Client: The target is a MarR family DNA-binding transcriptional regulator from Methanohalophilus.

Target sequence: MIQDEHVHSLGAMIACLHRHNLRYLSQELEIYGIGGGQFRFLLALYHVDGIRPEELSRMLMVNRATVTRALKRLEDAGYVQRTPDPEDRRALVVNLTEEGHRMHRFIRQLSQKRSESMLAGFSEEEKTLFRNLLEKAI

Starting minibinder: MTLEEELKQAQEQAAGLARIIAAIEESGDTSPKAMERYGAAAYQLPWVELYIEYLQDEIAKEQ

The two are predicted to dock like this:
């Protein structure tokens, strides 16, 4: 990934903004036990609760040992729990705890705050145009 | 698997993602398939970079 001085394609600029947002969120979440080793696993679980670790490994393209370690840390922090799969009691499924769901709401608020900060140098007209153009491109 | 082995694998993954991005940028390929590959790689690479930093920090604590 090229640093900001070399960014001039649209794709590179979007990737740069994505990278900066992730670093901001990761830094803010460190004190809650959600560091760089756990963050993407927790986010994935907000979309696919009740999933097996091997499915998570495939989805995020990381090995099983990495998934196991991340889930253990998230479980120790109180955000996830692993319970027997109702369809196969030898297997485990991963679910968010109530605290995990509260953390999801907090992360959404933090992300909104970051987005507002990112656009703080824009006029109201520029903010409206920027959002409209992004929606048009999506 | 040791932290050092995980770090090596994560670094190889990051290098592979970076190569995908670079190859598409160099070729100028804007086909839907190329843009999907580019988007996936660009989305994943910063996640892997954060994990690499985490692993490096954990290894440093053990020394």
């Amino acid at each position: 990934m090229i640093q900001d001085e070399h960014v001039h394609s649209l794709g590179a600029m979007i990737a740069c903004l994505h990278r900066h947002n992730l670093r901001y969120l990761s830094q803010e979440l460190e004190i809650y036990g959600i560091g760089g080793g756990q963050f993407r696993f927790l986010l994935a679980l907000y979309h696919v609760d009740g999933i097996r670790p091997e499915e998570l490994s495939r989805m995020l393209m990381v090995n099983r040992a990495t998934v196991t370690r991340a889930l253990k840390r998230l479980e120790d922090a109180g955000y996830v729990q692993r319970t027997p799969d109702p369809e196969d009691r030898r297997a485990l499924v991963v679910n968010l705890t109530e605290e995990g769901h509260r953390m999801h709401r907090f992360i959404r608020q933090l992300s909104q705050k970051r987005s507002e900060s990112m656009l703080a140098g824009f006029s109201e007209e520029e903010k409206t145009l920027f959002r409209n153009l992004l929606e048009k491109a999506i | 698997m040791t932290l050092e082995e995980e770090l090596k694998q994560a670094q190889e993954q990051a290098a592979g993602l970076a190569r995908i991005i670079a190859a598409i940028e160099e070729s100028g390929d804007t086909s839907p398939k190329a843009m999907e590959r580019y988007g996936a790689a660009a989305y994943q690479l910063p996640w892997v970079e954060l994990y690499i930093e985490y692993l490096q920090d954990e290894i440093a604590k053990e020394q």

Consultant: None of these binders has been made or tested, so all structures and outcomes are computed predictions.

Client: Does Y51H with Y54D sacrifice binding strength?

Consultant: No, predicted strength improves greatly, and this mutant becomes the working design. Y54 lies against target G36 and G37, whereas D54 keeps G37, hydrogen-bonds to target Q38 and forms a salt bridge with target R73. H51 retains the old tyrosine's contact with target T66 but loses G37. A small acid plausibly suits this glycine loop and its polar neighbours, though neither swap is isolated.

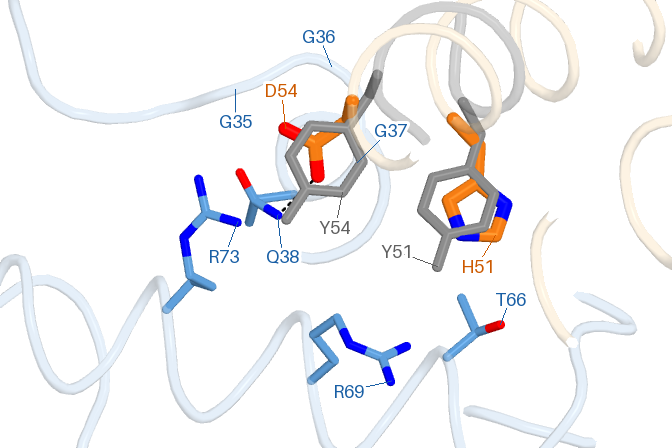
Y51H and Y54D near target G37, Q38, T66 and R73, with old side chains gray, new ones orange and target residues blue. The close-ups each come from a single predicted structure, whose polar contacts are dashed; the text counts only contacts that most of the models share.

Client: What does E53Y do to complex formation?

Consultant: Complex formation is predicted to be strongly disfavoured, so E53 stays. The glutamate forms a salt bridge with target R23, while tyrosine only grazes target E30. Losing the charge pair probably explains the cost.

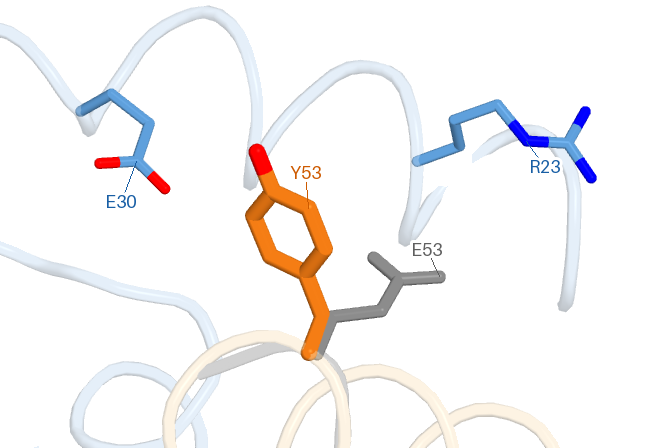
E53Y with target R23 and E30.

Client: Does E6R favour binding or disfavour it?

Consultant: It heavily disfavours predicted binding and is dropped. E6, in the binder's first helix, hydrogen-bonds to target T66 and pairs with target R69. With arginine there, the binder cannot be placed reliably, perhaps because attraction to R69 turns into repulsion.

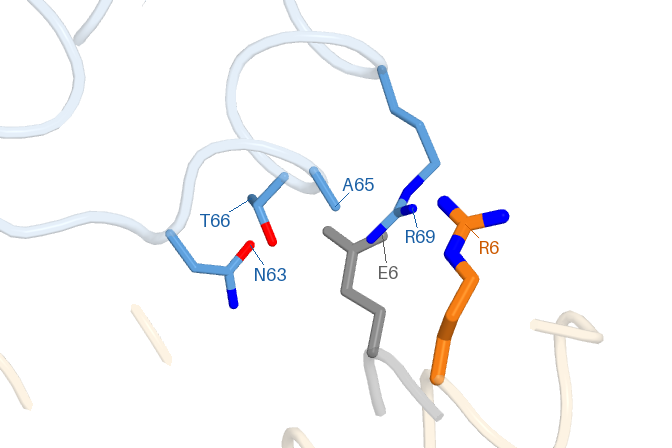
E6R with target T66 and R69.

Client: How should P46A with E49K rank against the working design?

Consultant: Far below it in predicted binding, so neither swap is kept. In the binder's second helix, P46 nestles against target H18, R19 and L22, and E49 pairs with target R19 and R23. The mutant has no dependable binding arrangement. Losing the proline's fit, bringing lysine near two arginines, or both could be responsible.

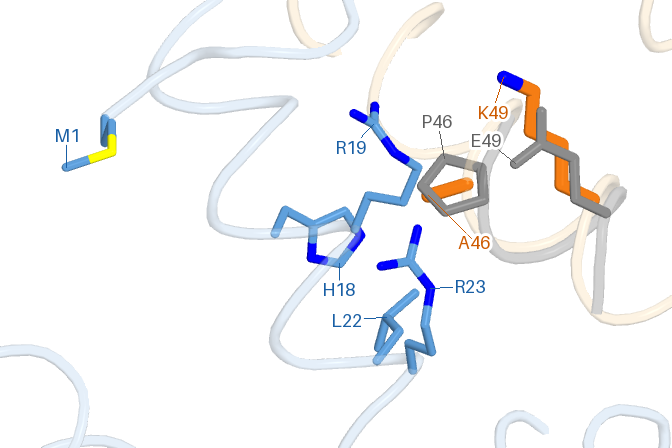
P46A and E49K with target H18, R19, L22 and R23.

Client: Does A10F sacrifice binding strength?

Consultant: No, computed strength improves, and F10 joins the working design. Alanine at this first-helix position makes no lasting target contact, but phenylalanine reaches target T66, while binder H51 shifts from T66 to target G37. The ring probably covers surface that alanine is too short to reach.

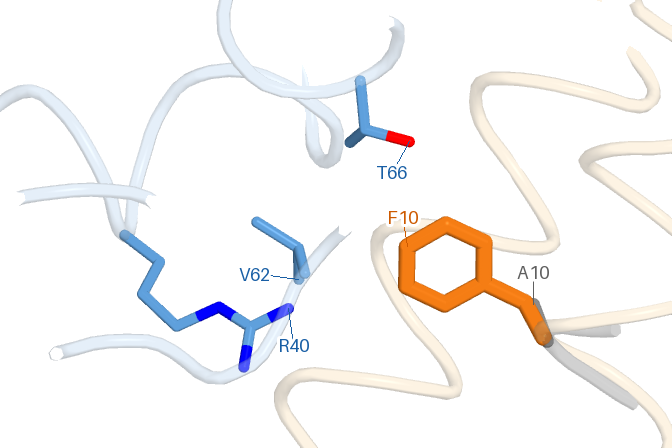
A10F with target R40, V62 and T66.

Client: Predict the effect of P46W with W47L on complex formation.

Consultant: It is predicted to be strongly disfavoured, and both swaps are discarded. W46 adds target A15 to the proline's contacts. L47 keeps target F39, R40 and L43 but loses L22. The binder also shifts, and its Y43 loses a backbone hydrogen bond to target H18. Moving the bulky ring one position along seems to upset the wider fit, despite some new contacts.

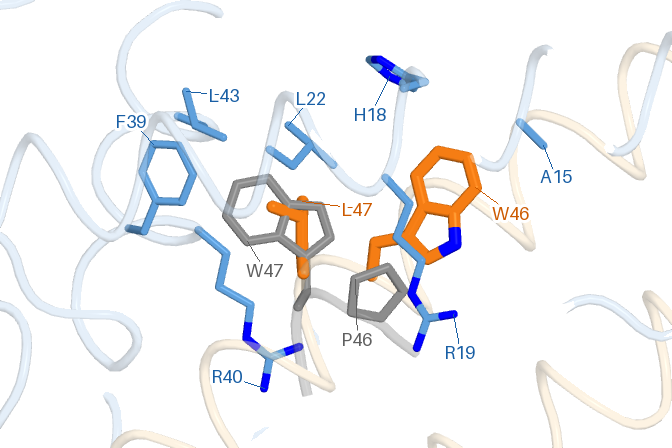
P46W and W47L with target A15, H18, L22, F39, R40 and L43.

Client: Do E6P and Y38K together favour binding or disfavour it?

Consultant: They sharply disfavour it in the prediction, so the working design stands. E6 normally engages target T66 and R69, and binder Y38 rests on target G11, but the mutant's placement is uncertain. Proline removes the acid and may distort the first helix, while lysine removes a flat ring. Their effects cannot be separated.

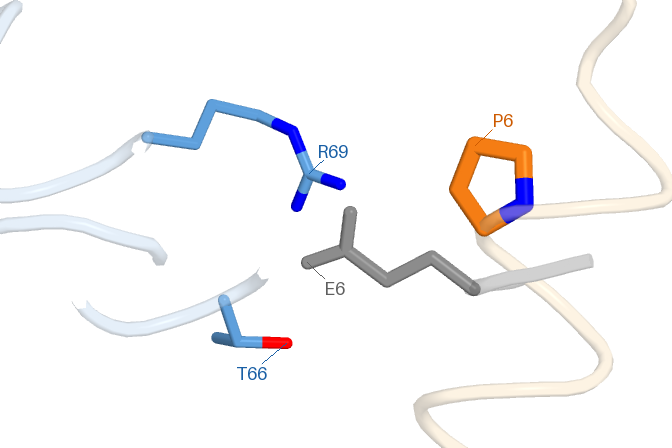
E6P with target T66 and R69.

Client: Where should Q44N rank against the working design?

Consultant: About level in predicted binding, so Q44 stays. Both amides hydrogen-bond from the second helix to target R40, suggesting that this contact tolerates a shorter side chain.

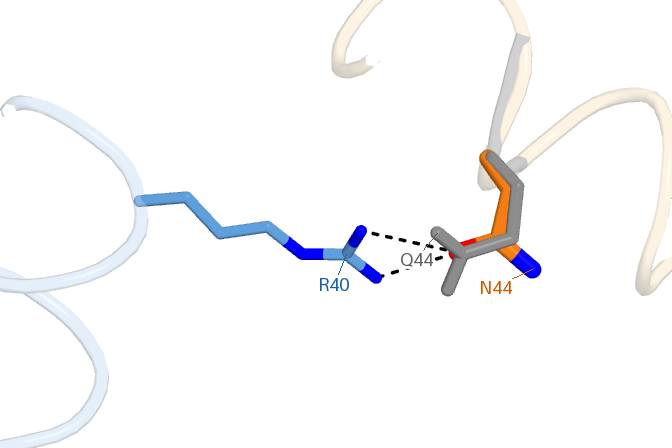
Q44N with target R40.

Client: Does E49Q sacrifice binding strength?

Consultant: No, modelled strength is roughly preserved, though the swap is not adopted. Salt bridges to target R19 and R23 give way to a faint touch on R19. Those bridges apparently add little, perhaps because pairing charges barely repays the cost of taking them out of water.

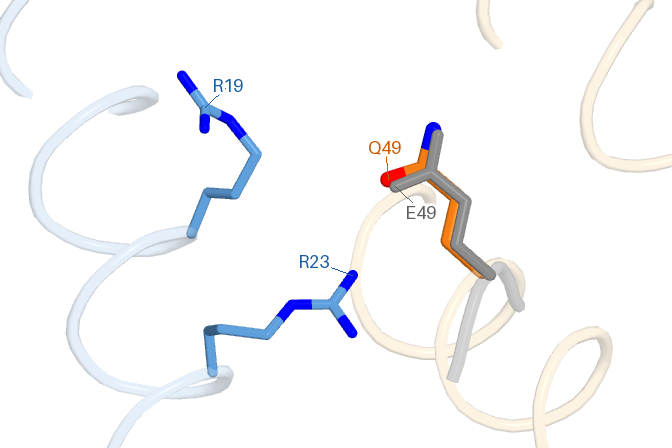
E49Q with target R19 and R23.

Client: What is the outlook for complex formation with L3Q?

Consultant: It is predicted to be essentially unaffected, and L3 remains. Near the start of the first helix, either side chain leans on target R69, so a hydrophobic residue seems unnecessary. Added contacts, including a backbone hydrogen bond between binder M1 and target R69, bring no evident gain.

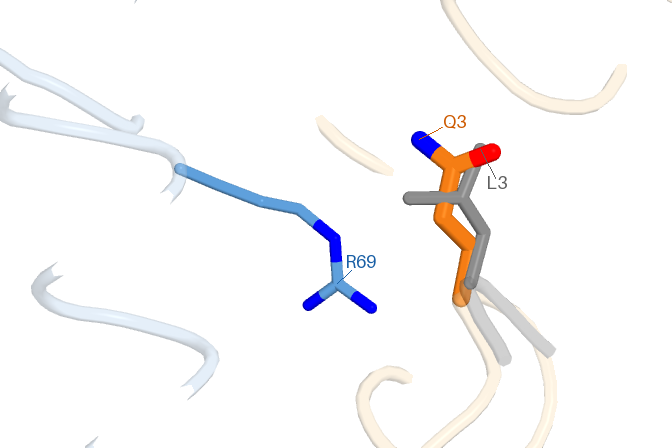
L3Q with target R69.

Client: Does E6Y with Y43Q favour binding or disfavour it?

Consultant: The pair disfavours predicted binding and is set aside. Y6 touches target A65 in place of the glutamate's bonds to T66 and R69. Q43 keeps the backbone hydrogen bond to target H18 but loses the ring's packing against it. Either loss could matter.

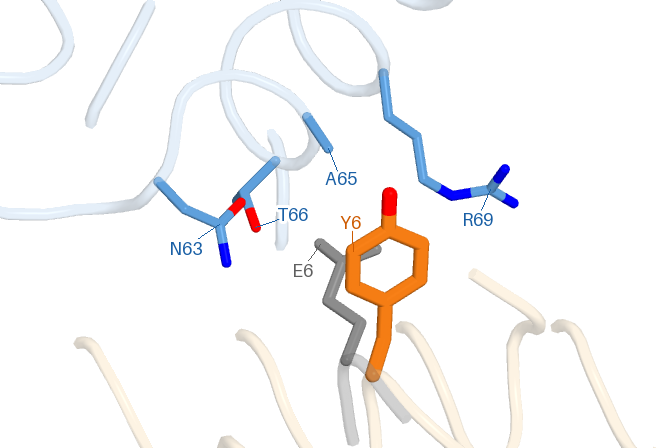
E6Y with target A65, T66 and R69.

Client: How should a mutant with E6A, E49I, L50I and E53Q rank?

Consultant: Far below the working design in expected binding, so nothing carries forward. It has no trustworthy placement on the target. The swaps remove acids that pair with target R69, R19 and R23, and reshape the leucine lying against target S26 and G36. Earlier mutants point to E6 and E53 as likelier causes than the charge at 49, but that is an inference.

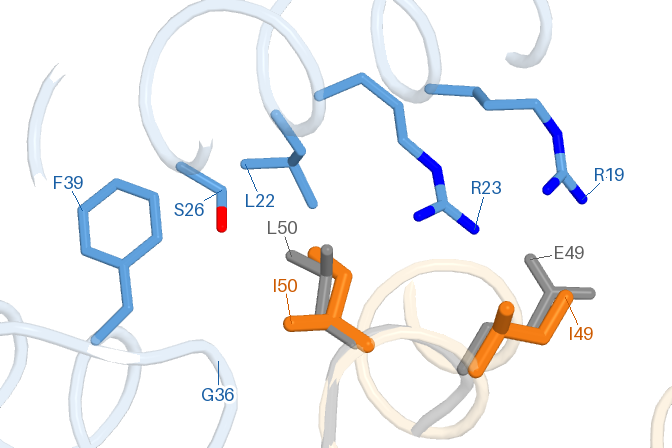
E49I and L50I, laid onto the working design's pose, with target R19, R23, S26 and G36.

Client: Do P46D, W47F, L50V and D54G together sacrifice binding strength?

Consultant: Yes, much predicted strength is lost, and all are rejected. No reliable complex emerges, so I can only reason from the old contacts. P46, W47 and L50 cover a surface including target H18, L22, S26 and F39, while D54 pairs with target R73. Adding charge to that nonpolar group of binder residues, shrinking its side chains and putting flexible glycine in the helix could each hurt.

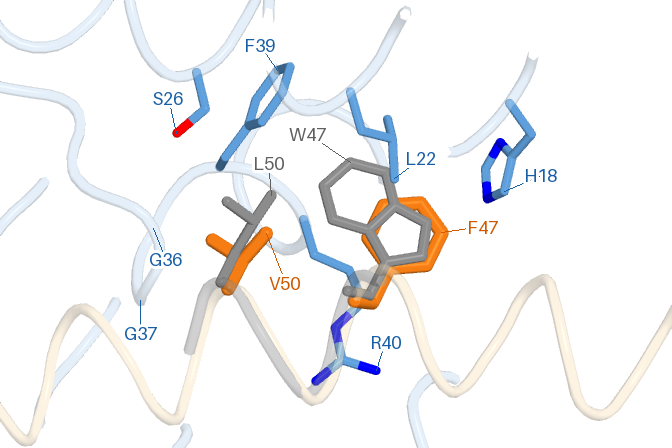
W47F and L50V, laid onto the working design's pose, with target L22, S26, G36, F39 and R40.

Client: Predict how Q9E, F10A, H51Y and D54Y affect complex formation.

Consultant: It is predicted to be strongly disfavoured, leaving the working design unchanged. E9 only brushes target N63, where Q9 makes a hydrogen bond. The other swaps undo the earlier gains: A10 loses target T66, and Y54 loses the salt bridge to target R73. Y51 gains a hydrogen bond to T66, which apparently cannot compensate.

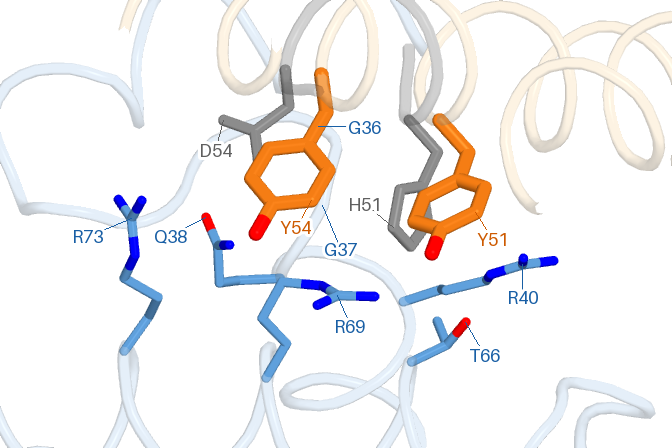
H51Y and D54Y with target G37, Q38, T66 and R73.

Client: Do A22R, M35Q, Q44N and E49Q together favour binding or disfavour it?

Consultant: They favour predicted binding, and all four enter the working design. Binder positions 22 and 35 make no persistent target contact before or after. N44 keeps the hydrogen bond to target R40, Q49 gives up the glutamate's salt bridges, and binder Y38 gains target A12. Q44N and E49Q are each about neutral alone, so the benefit may come from the other swaps or the combination. The contacts do not really explain it.

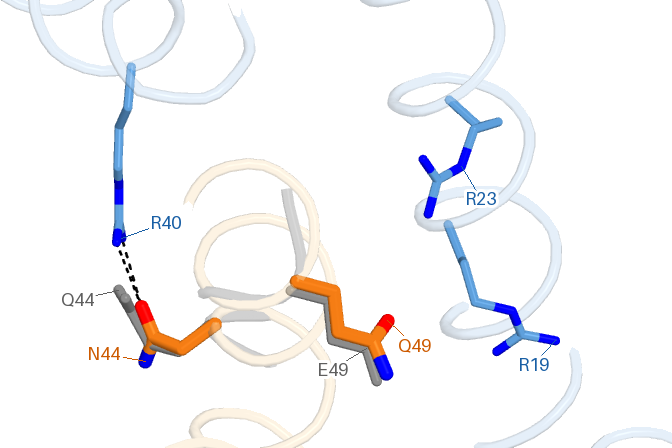
Q44N and E49Q with target R19, R23 and R40.

Client: How should F10A with W47F rank against the working design?

Consultant: Far below it in computed binding, so F10 and W47 stay. A10 no longer reaches target T66. F47 still meets target L22, R40 and L43 but loses F39. Both swaps shrink a side chain and probably loosen the fit, though their shares of the loss are unknown.

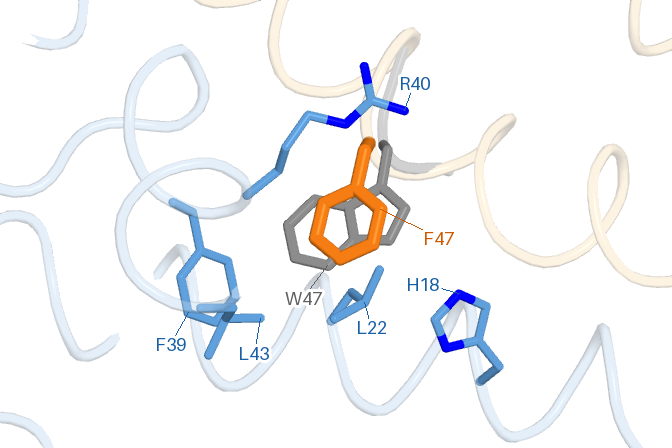
W47F with target L22, F39, R40 and L43.

Client: Which design is best overall?

Consultant: The one carrying A10F, A22R, M35Q, Q44N, E49Q, Y51H and Y54D. It is predicted to bind far better than the start, with a confidently modelled interface.

Its sequence: MTLEEELKQFQEQAAGLARIIRAIEESGDTSPKAQERYGAAAYNLPWVQLHIEDLQDEIAKEQ

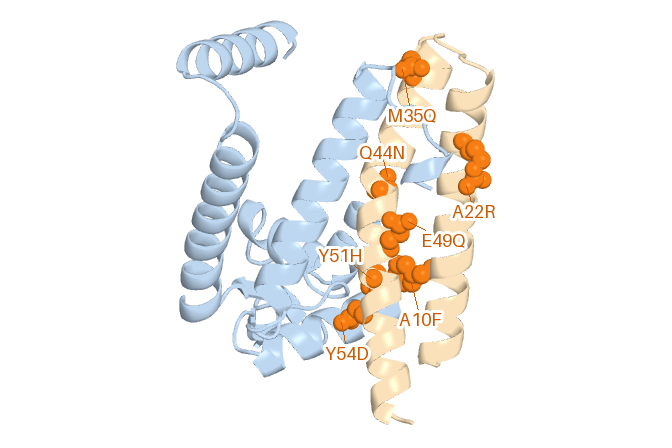
The whole final complex, with the target pale blue, the binder pale orange and side chains that differ from the start as orange spheres.

Client: What does this target want from a binder?

Consultant: The predictions favour a close-fitting nonpolar centre flanked by well-placed acids. On the binder's second helix, compact P46, large aromatic W47 and aliphatic L50 cover the target around H18, L22, S26 and F39, although the evidence for each comes from combined swaps. H51 and D54 together are preferred to tyrosines by the target's glycine loop, where D54 ends up hydrogen-bonding to Q38 and the G37 backbone, while binder E58 pairs with target R73.

Single swaps support an aromatic ring at binder position 10 against target T66, and glutamates at 6 and 53 facing target R69 and R23. Binder positions 3, 44 and 49 tolerate the amides tried, so not every salt bridge is essential. The predictions argue against replacing E6 or E53, returning to tyrosines at 51 and 54, or reshaping the centre around P46 and W47.